A glutamate on one of the helices of the target, a bacterial DNA-binding transcriptional regulator of the MarR family, marks the site that a 126-residue nanobody covers with its CDR loops.

Target sequence: MKTNQNFSEISRAYSDTSMLMHEAIARKAGLSGTDHKYLGLIMKNGEMTAGKIAEVTGLTTGSVTGLIDRLEKKQLVRRKADKNDRRKVLIVPDEKKAMELLQPVFTELQKRTQELIHTFSQKELDAIMSYLLSATEIMKTLTNDLKK

Starting nanobody sequence: QVQLVESGGGLVQPGGSLRLSCAASGFSFSSFGGPIMGWFRQAPGQGLEAVAAISNLQGSTYYADSVKGRFTISRDNSKNTLYLQMNSLRAEDTAVYYCAAGSWDFFSMGGFFKYWGQGTLVTVSS

Folding the sequences together gives this model.
Amino acid sequence: MKTNQNFSEISRAYSDTSMLMHEAIARKAGLSGTDHKYLGLIMKNGEMTAGKIAEVTGLTTGSVTGLIDRLEKKQLVRRKADKNDRRKVLIVPDEKKAMELLQPVFTELQKRTQELIHTFSQKELDAIMSYLLSATEIMKTLTNDLKK
Amino acid sequence: QVQLVESGGGLVQPGGSLRLSCAASGFSFSSFGGPIMGWFRQAPGQGLEAVAAISNLQGSTYYADSVKGRFTISRDNSKNTLYLQMNSLRAEDTAVYYCAAGSWDFFSMGGFFKYWGQGTLVTVSS
Repeated sequence: MKTNQNFSEISRAYSDTSMLMHEAIARKAGLSGTDHKYLGLIMKNGEMTAGKIAEVTGLTTGSVTGLIDRLEKKQLVRRKADKNDRRKVLIVPDEKKAMELLQPVFTELQKRTQELIHTFSQKELDAIMSYLLSATEIMKTLTNDLKK
Repeated sequence: QVQLVESGGGLVQPGGSLRLSCAASGFSFSSFGGPIMGWFRQAPGQGLEAVAAISNLQGSTYYADSVKGRFTISRDNSKNTLYLQMNSLRAEDTAVYYCAAGSWDFFSMGGFFKYWGQGTLVTVSS
């Protein structure tokens, strides 16, 4: 009873704090939380047409154009002609610029989380990982159920 | 399962050179959205320091100010191998050097680099 209430309170604090931290990271990079999210998807997928970006993000064509314009103004993406079809435009993420903006904060996060992990035994880490994996599965299943 | 294995460490005099290698398995450098790769080091009694990184798609490189102009990061995608060429070595470069791999995870709770080698010792001494 006390343990279940403590898990609920701790889980909520973790979720809320994670969201706030990533919003702060986006603001430090001069991005809205939404543009930070979609830049991350573009970086993960590499160069794409605007149409492919719409497919990956679920955005409308007009919303994709606005996103690309905002990111290009910040030198985070650029437009390039497709070699196979010069009428097609590829959107190319600027990995160097993204590293310059984001790597310092993620390097600091990495250092601090590695220090934290090293305070636990392997048995304790195994238990923590088991809980997080199972909780993630509960959330995925419920999300899918709610889409029906 | 991803594995990273460093080699090439050793004892060298100040002003000397070493080339570190990191053999990777369990993923491909050529994979779509593939890893960013990096070298980190930890000197005795010090925290972890980022030394150099190389992006997957464009090969963009980054260097700590302390090694800029002396160290060169590179990769060979056909061999799944990352390299660090270290020239003009100084006593303060003495450390255990770690190869690391990660991805552009903008929502990471642990930084970009998720996979780590066991490290290789570099000692720069007269």

Both chains are numbered sequentially, without an antibody numbering scheme. Every structure and every change in binding described here is predicted, not measured.

In the starting design, CDR2 meets that glutamate, target E95. CDR3 runs across the target's M43, M99 and F106 and makes backbone hydrogen bonds to its H22 and Q110. All mutations are in the binder, and each variant is built from, and compared with, the best design so far.

## F32I/Q58N

F32 in CDR1 rests against target N45, while Q58 in CDR2 hydrogen-bonds to the backbone of target P93 and E95. In the F32I/Q58N variant, the predicted interaction is greatly weakened. No reliable complex emerges. The shorter asparagine may fail to reach the target backbone, but its effect cannot be separated from that of F32I.

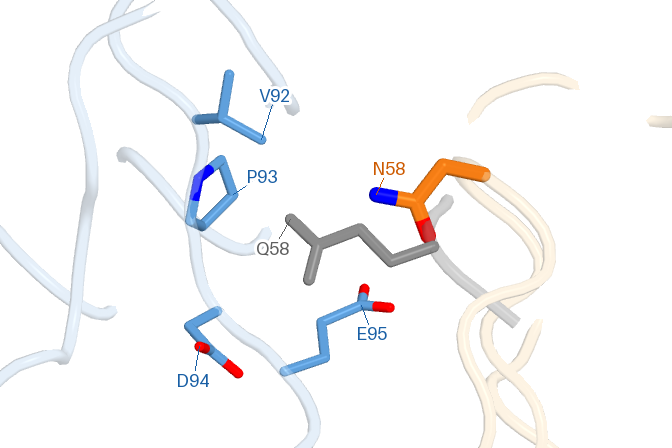
Q58N beside target V92 to E95, with the old side chain gray, the new one orange and target residues blue. Here and below, any dashes link polar atoms that lie close in one sampled model; a bond that most other predictions lack is treated as absent in the text.

## S55K

S55K replaces a CDR2 serine that hydrogen-bonds to target E95. This variant is expected to bind far less strongly than the starting design. It cannot be placed on the target with confidence. Although lysine complements the charge of glutamate, it is probably too long for this close contact.

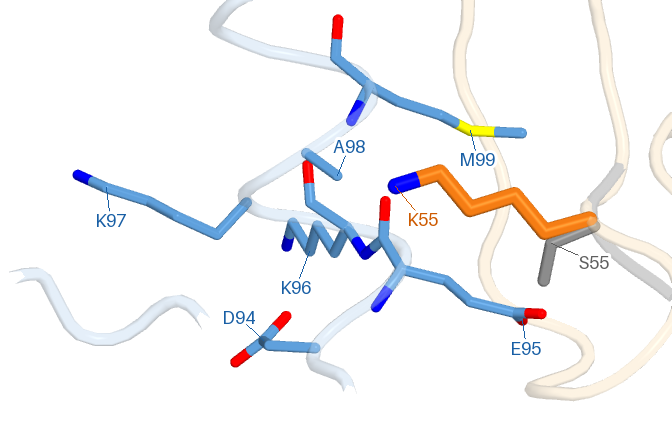
S55K laid onto the earlier design's pose, near target D94 to M99.

## L57I/F113N

L57I/F113N changes a CDR2 leucine that grazes target M43, G46 and E95, and a CDR3 phenylalanine whose backbone bonds to target Q110. The computed effect on binding is highly unfavorable. Without a dependable pose, the contacts offer no explanation, and the starting design stands.

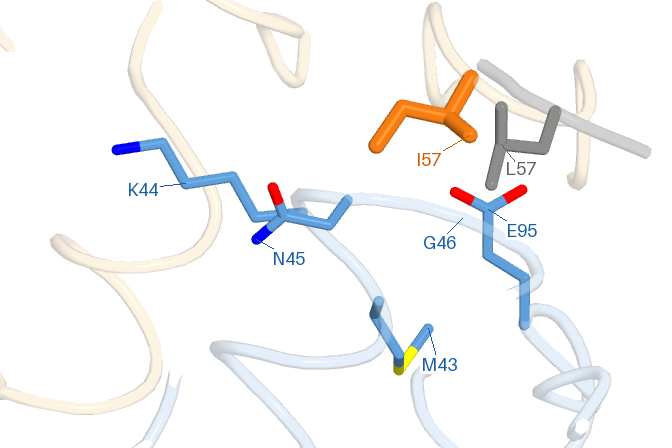
L57I near target M43 to G46 and E95.

## S60A

S60 in CDR2 lies at the edge of contact with target E95 and K96. In the S60A variant, the modelled interaction is strengthened, and the mutation is carried forward. A60 now packs against both residues, perhaps because losing the hydroxyl lets it settle closer without burying a polar group.

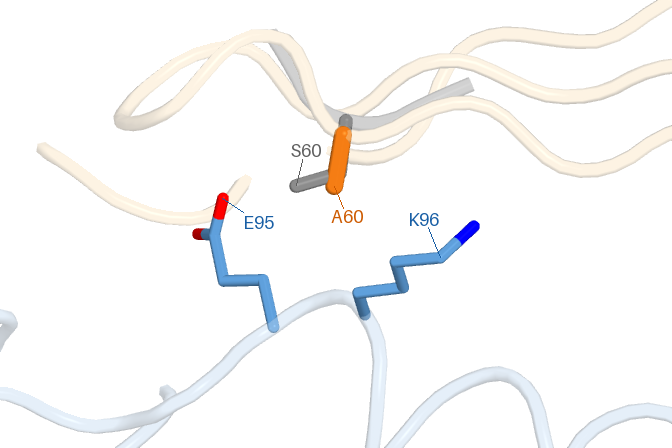
S60A beside target E95 and K96.

## S108D/F112R

S108D/F112R alters CDR3, where both original residues lean on target F106. S108 also bonds through its backbone to target H22, and F112 touches target L102. The variant seems, in prediction, to bind less strongly than the best design so far.

D108 makes only marginal contact, while R112 hydrogen-bonds to target Q103 and Q110. Binder F106 shifts from target L39, G40 and M43 toward H22 and K37, suggesting that the new polar bonds do not repay the lost hydrophobic packing.

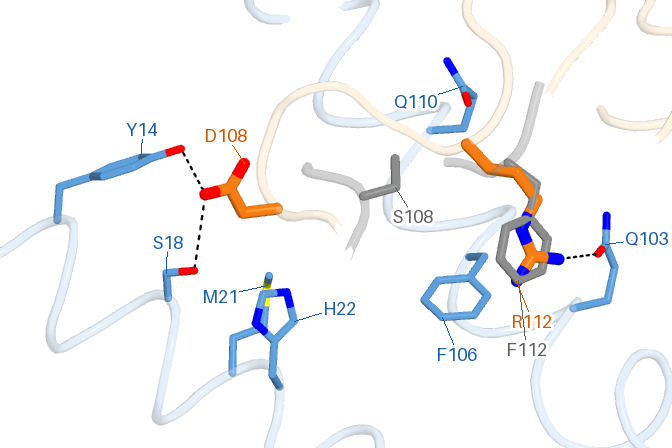
S108D and F112R, with target residues including H22, Q103, F106 and Q110.

## S55K/S108W

S55K/S108W replaces the serines that bond to target E95 and, through the backbone, to target H22. The predicted effect on binding is strongly unfavorable. No credible pose is found, and because S55K alone does the same, little can be learned about the tryptophan.

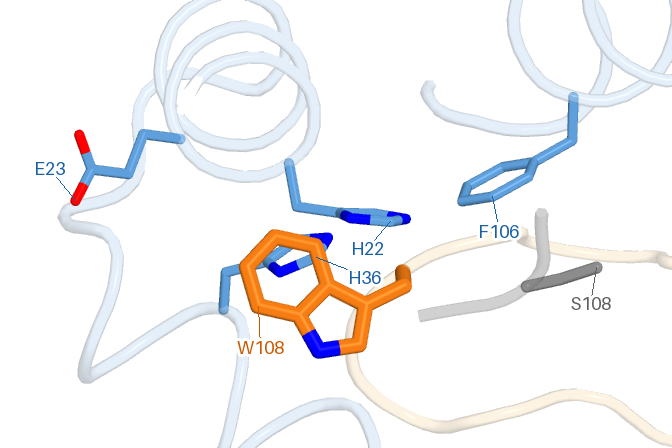
S108W laid onto the earlier design's pose, near target H22, E23, H36 and F106.

## G33R/M109N

G33 in CDR1 just brushes target K44, and M109 in CDR3 lies against target Y14, S18 and M21. In the G33R/M109N variant, the computed interaction is strengthened, so both mutations are kept.

R33 hydrogen-bonds to target N45, and N109 to target Y14 and S18, whose hydroxyls plausibly suit an amide. Framework residues F40 and L48 also gain contact with target Q110 and Q114. Either mutation could account for the gain.

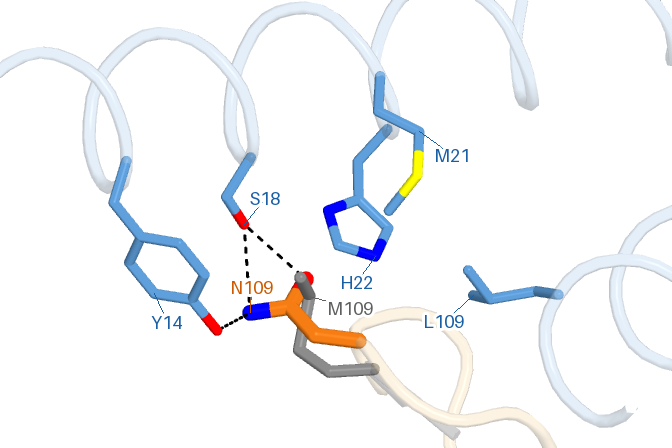
M109N among target Y14, S18, M21, H22 and L109.

## P35G/S55T/F113Y

P35G/S55T/F113Y spans all three loops. P35 has no lasting target contact, S55 bonds to target E95, and F113 meets target Q110 through packing and a backbone bond. The variant is predicted to bind more strongly and becomes the best design so far.

T55 and Y113 keep those contacts, and G35 has no steady partner. The backbone of binder G110 gains a bond to target T113, while binder R33 and A50 lose contacts with target N45 and T107. Threonine preserves a short hydroxyl side chain and glycine may relax CDR1, but no single cause is isolated.

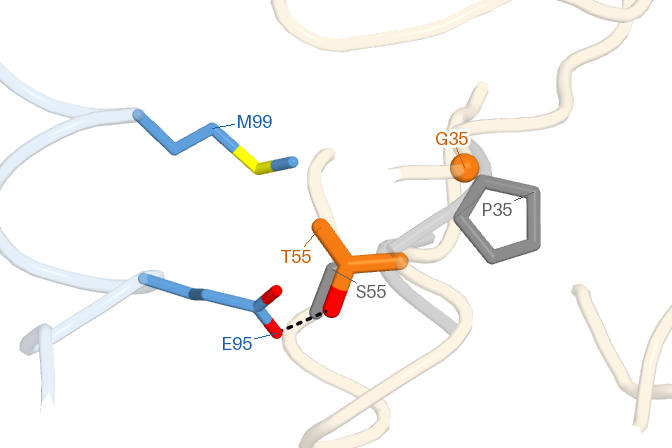
S55T and P35G, shown with target E95 and M99.

## R33S/Y113F

R33S/Y113F replaces an arginine, here bonded to the backbone of target N45, and reverts the tyrosine lying on target Q110. The modelled effect on binding is about neutral, and neither mutation is kept. S33 bonds to the backbone of target K44 instead, and F113 retains the tyrosine's contacts. Neither the arginine's charge nor the tyrosine's hydroxyl appears essential.

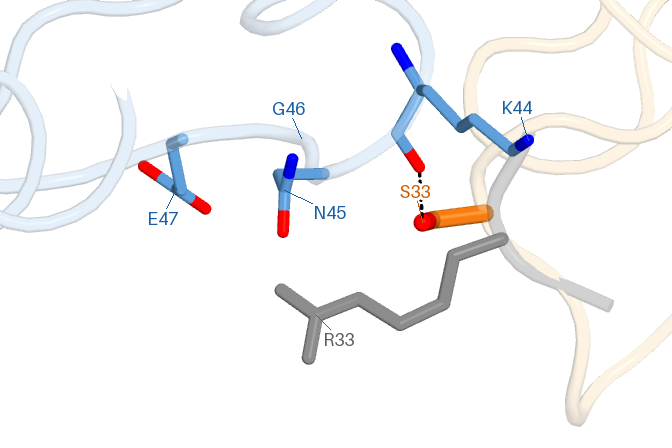
R33S beside target K44 to E47.

## T55Y/N109L

T55 hydrogen-bonds to target E95, and N109 to target Y14 and S18. In the T55Y/N109L variant, the predicted interaction is weakened. Both new residues still touch those partners but no longer bond to them. Y55 reaches target Q103, and the CDR2 backbone forms new bonds to target E95. The loop seems to rearrange around the larger ring without making up for the lost polar contacts.

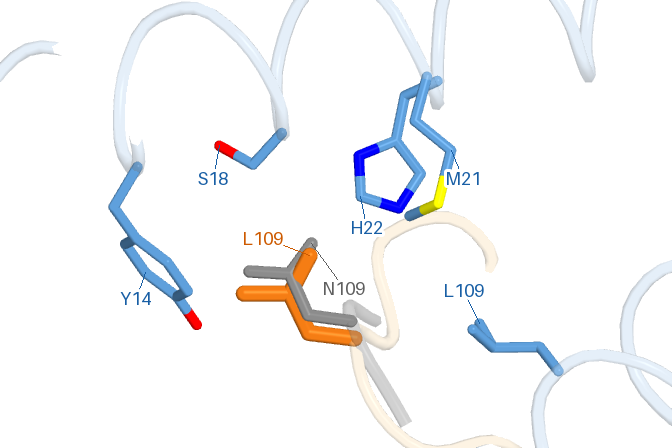
N109L among target Y14, S18, M21, H22 and L109.

## Q58S/T61F

Q58S/T61F changes the glutamine bonded to the backbone of target P93 and E95, and a threonine that skims target K96 and M99. This variant is expected to bind less strongly than the best design so far.

S58 still bonds to target E95 but loses the glutamine's side-chain bonds to the target backbone. F61 packs against target M99 and Q103, while binder A60 loses its packing. The added ring probably cannot offset these losses in CDR2.

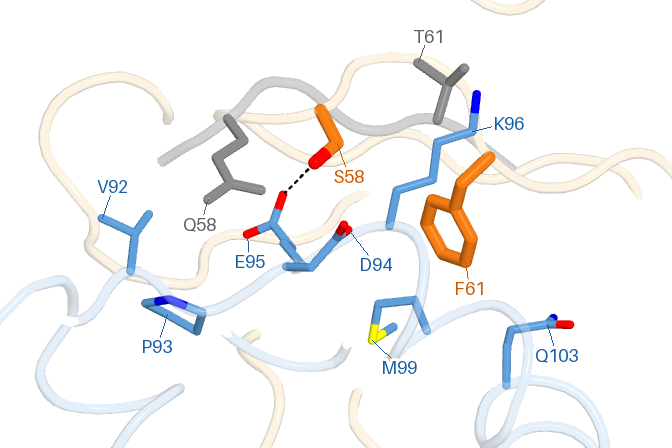
Q58S and T61F, with target residues including P93, E95, M99 and Q103.

## W104Y/G111H

W104Y/G111H alters a CDR3 tryptophan seated on target M43, E95, A98 and M99, and a glycine in faint contact with target F106, L109 and Q110. The computed effect on binding is very unfavorable. Y104 retains only target M43 and M99, and H111 adds little contact. The smaller ring likely underfills this patch, though the histidine may contribute to the loss.

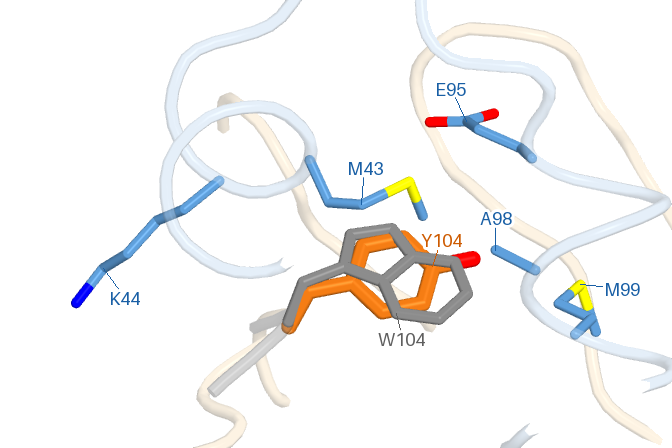
W104Y against target M43, K44, E95, A98 and M99.

## G34N/W104N/G111L

G34 in CDR1 forms a backbone-to-backbone bond with target K44, W104 covers the patch around target M43, and G111 hardly touches the target. In the G34N/W104N/G111L variant, the modelled interaction is greatly weakened.

N34 touches target K44 without that bond, N104 scarcely reaches target M43, and framework contacts are lost. L111 does pack against target T113 and I117. Both variants lacking the tryptophan fare poorly, which suggests that it matters, although both also replace G111.

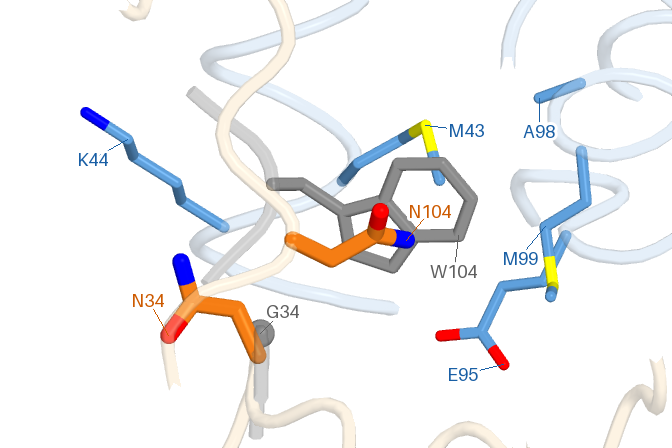
W104N and G34N, with target M43, K44, E95, A98 and M99.

## F32N/N56L

F32N/N56L changes residues in CDR1 and CDR2 that have no steady target contact in the best design so far. The variant is predicted to bind more strongly, and both mutations are carried forward. Neither new residue engages the target consistently, so the contacts do not explain the gain.

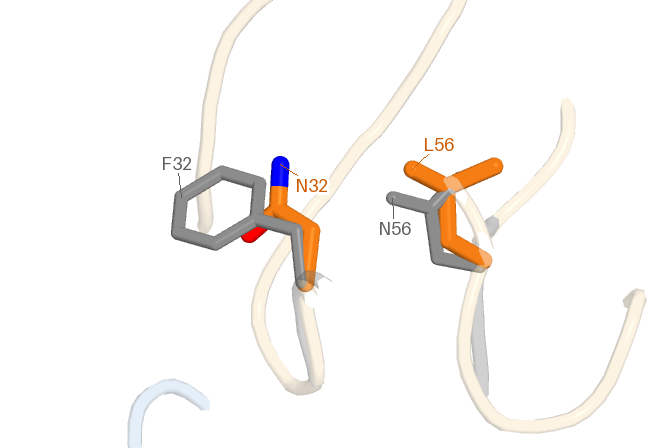
F32N and N56L, with no target residue close enough to be drawn.

## T55R

T55R replaces the threonine that bonds to target E95 and now also touches target M99. The expected effect on binding is severely unfavorable. As with lysine, no trustworthy pose results, which suggests that fit matters more here than an opposite charge.

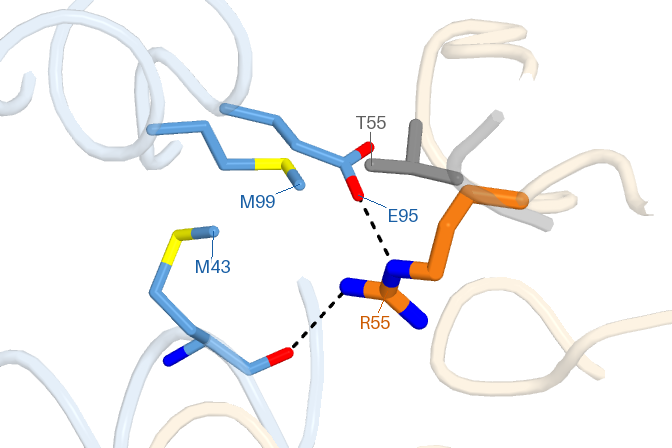
T55R near target M43, E95 and M99.

## Y62I

Y62 in CDR2 lies against target M99 and Q103. In the Y62I variant, the predicted interaction is roughly preserved, and the mutation is not adopted. I62 touches the same residues, and the backbone of binder T61 gains a bond to target K96. A nonaromatic hydrophobic side chain apparently suffices.

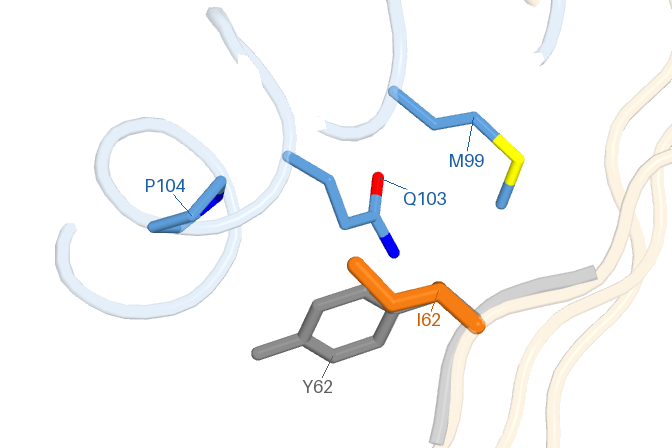
Y62I beside target M99, Q103 and P104.

## T61S/F112T/Y113R

T61S/F112T/Y113R changes a threonine that grazes target M99 and two aromatic CDR3 residues. F112 rests on target F106 and Y113 on target Q110, and both bond to that glutamine through their backbones. The variant is computed to bind far less strongly than the best design so far.

S61 stays marginal, while T112 and R113 lose steady contact. Binder W104 also loses target E95, and binder F107 its bond to target H22. The aromatic pair may therefore help hold the whole loop in place.

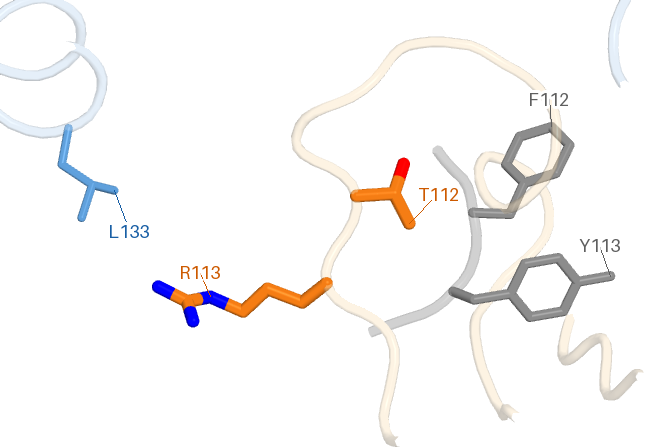
F112T and Y113R, with the old binder laid onto the new pose and target L133 drawn.

## F107E/G110M

F107E/G110M alters CDR3 residues that bond through their backbones, F107 to target H22 and G110 to target Q110 and T113. F107 also packs against target H22 and K37. The predicted effect on binding is about neutral, and the mutations are not kept.

The backbone bonds persist, and E107 still touches target K37. M110 adds packing against target T113 and I117, which may balance the loss of the ring's contact with target H22 and of binder N109's bond to the same histidine.

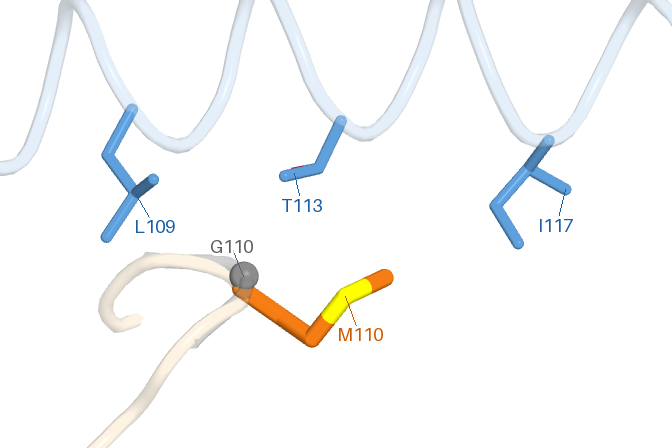
G110M beside target L109, T113 and I117.

## The best design and what the target favors

The best design overall carries F32N/G33R/P35G/S55T/N56L/S60A/M109N/F113Y. It is predicted to bind far better than the starting design, and its interface is modelled with confidence.

Final nanobody sequence: QVQLVESGGGLVQPGGSLRLSCAASGFSFSSNRGGIMGWFRQAPGQGLEAVAAITLLQGATYYADSVKGRFTISRDNSKNTLYLQMNSLRAEDTAVYYCAAGSWDFFSNGGFYKYWGQGTLVTVSS

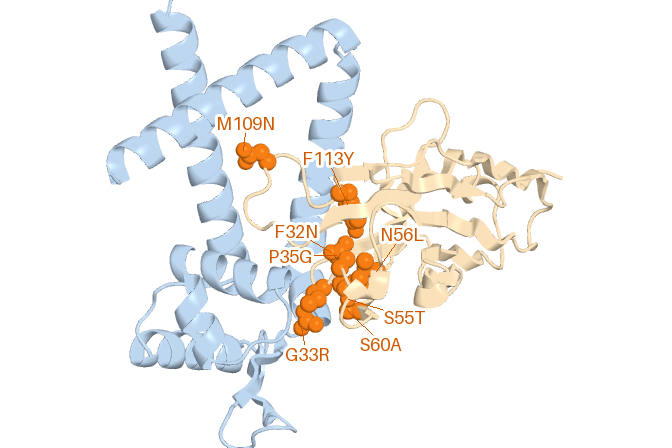
The whole final complex, with the target pale blue, the binder pale orange and side chains that differ from the start as orange spheres.

The predictions favor a CDR2 that fits closely around target E95, with a small hydroxyl side chain at binder position 55, glutamine at 58 to reach the target backbone, and alanine at 60. In CDR3, they favor large aromatic residues: W104 over target M43, A98 and M99, binder F106 against target L39 and M43, and rings at 112 and 113 beside target F106 and Q110. The CDR3 backbone bonds to target H22, Q110 and T113, and an amide at binder position 109 appears to suit target Y14 and S18.

Binder positions 33, 62, 107 and 110 seem more tolerant. The clearest thing to avoid is a long, positively charged side chain at 55, despite the neighboring glutamate. The predictions also disfavor shortening Q58, shrinking W104 and placing polar, nonaromatic residues at 112 and 113, although that evidence comes from variants with several mutations.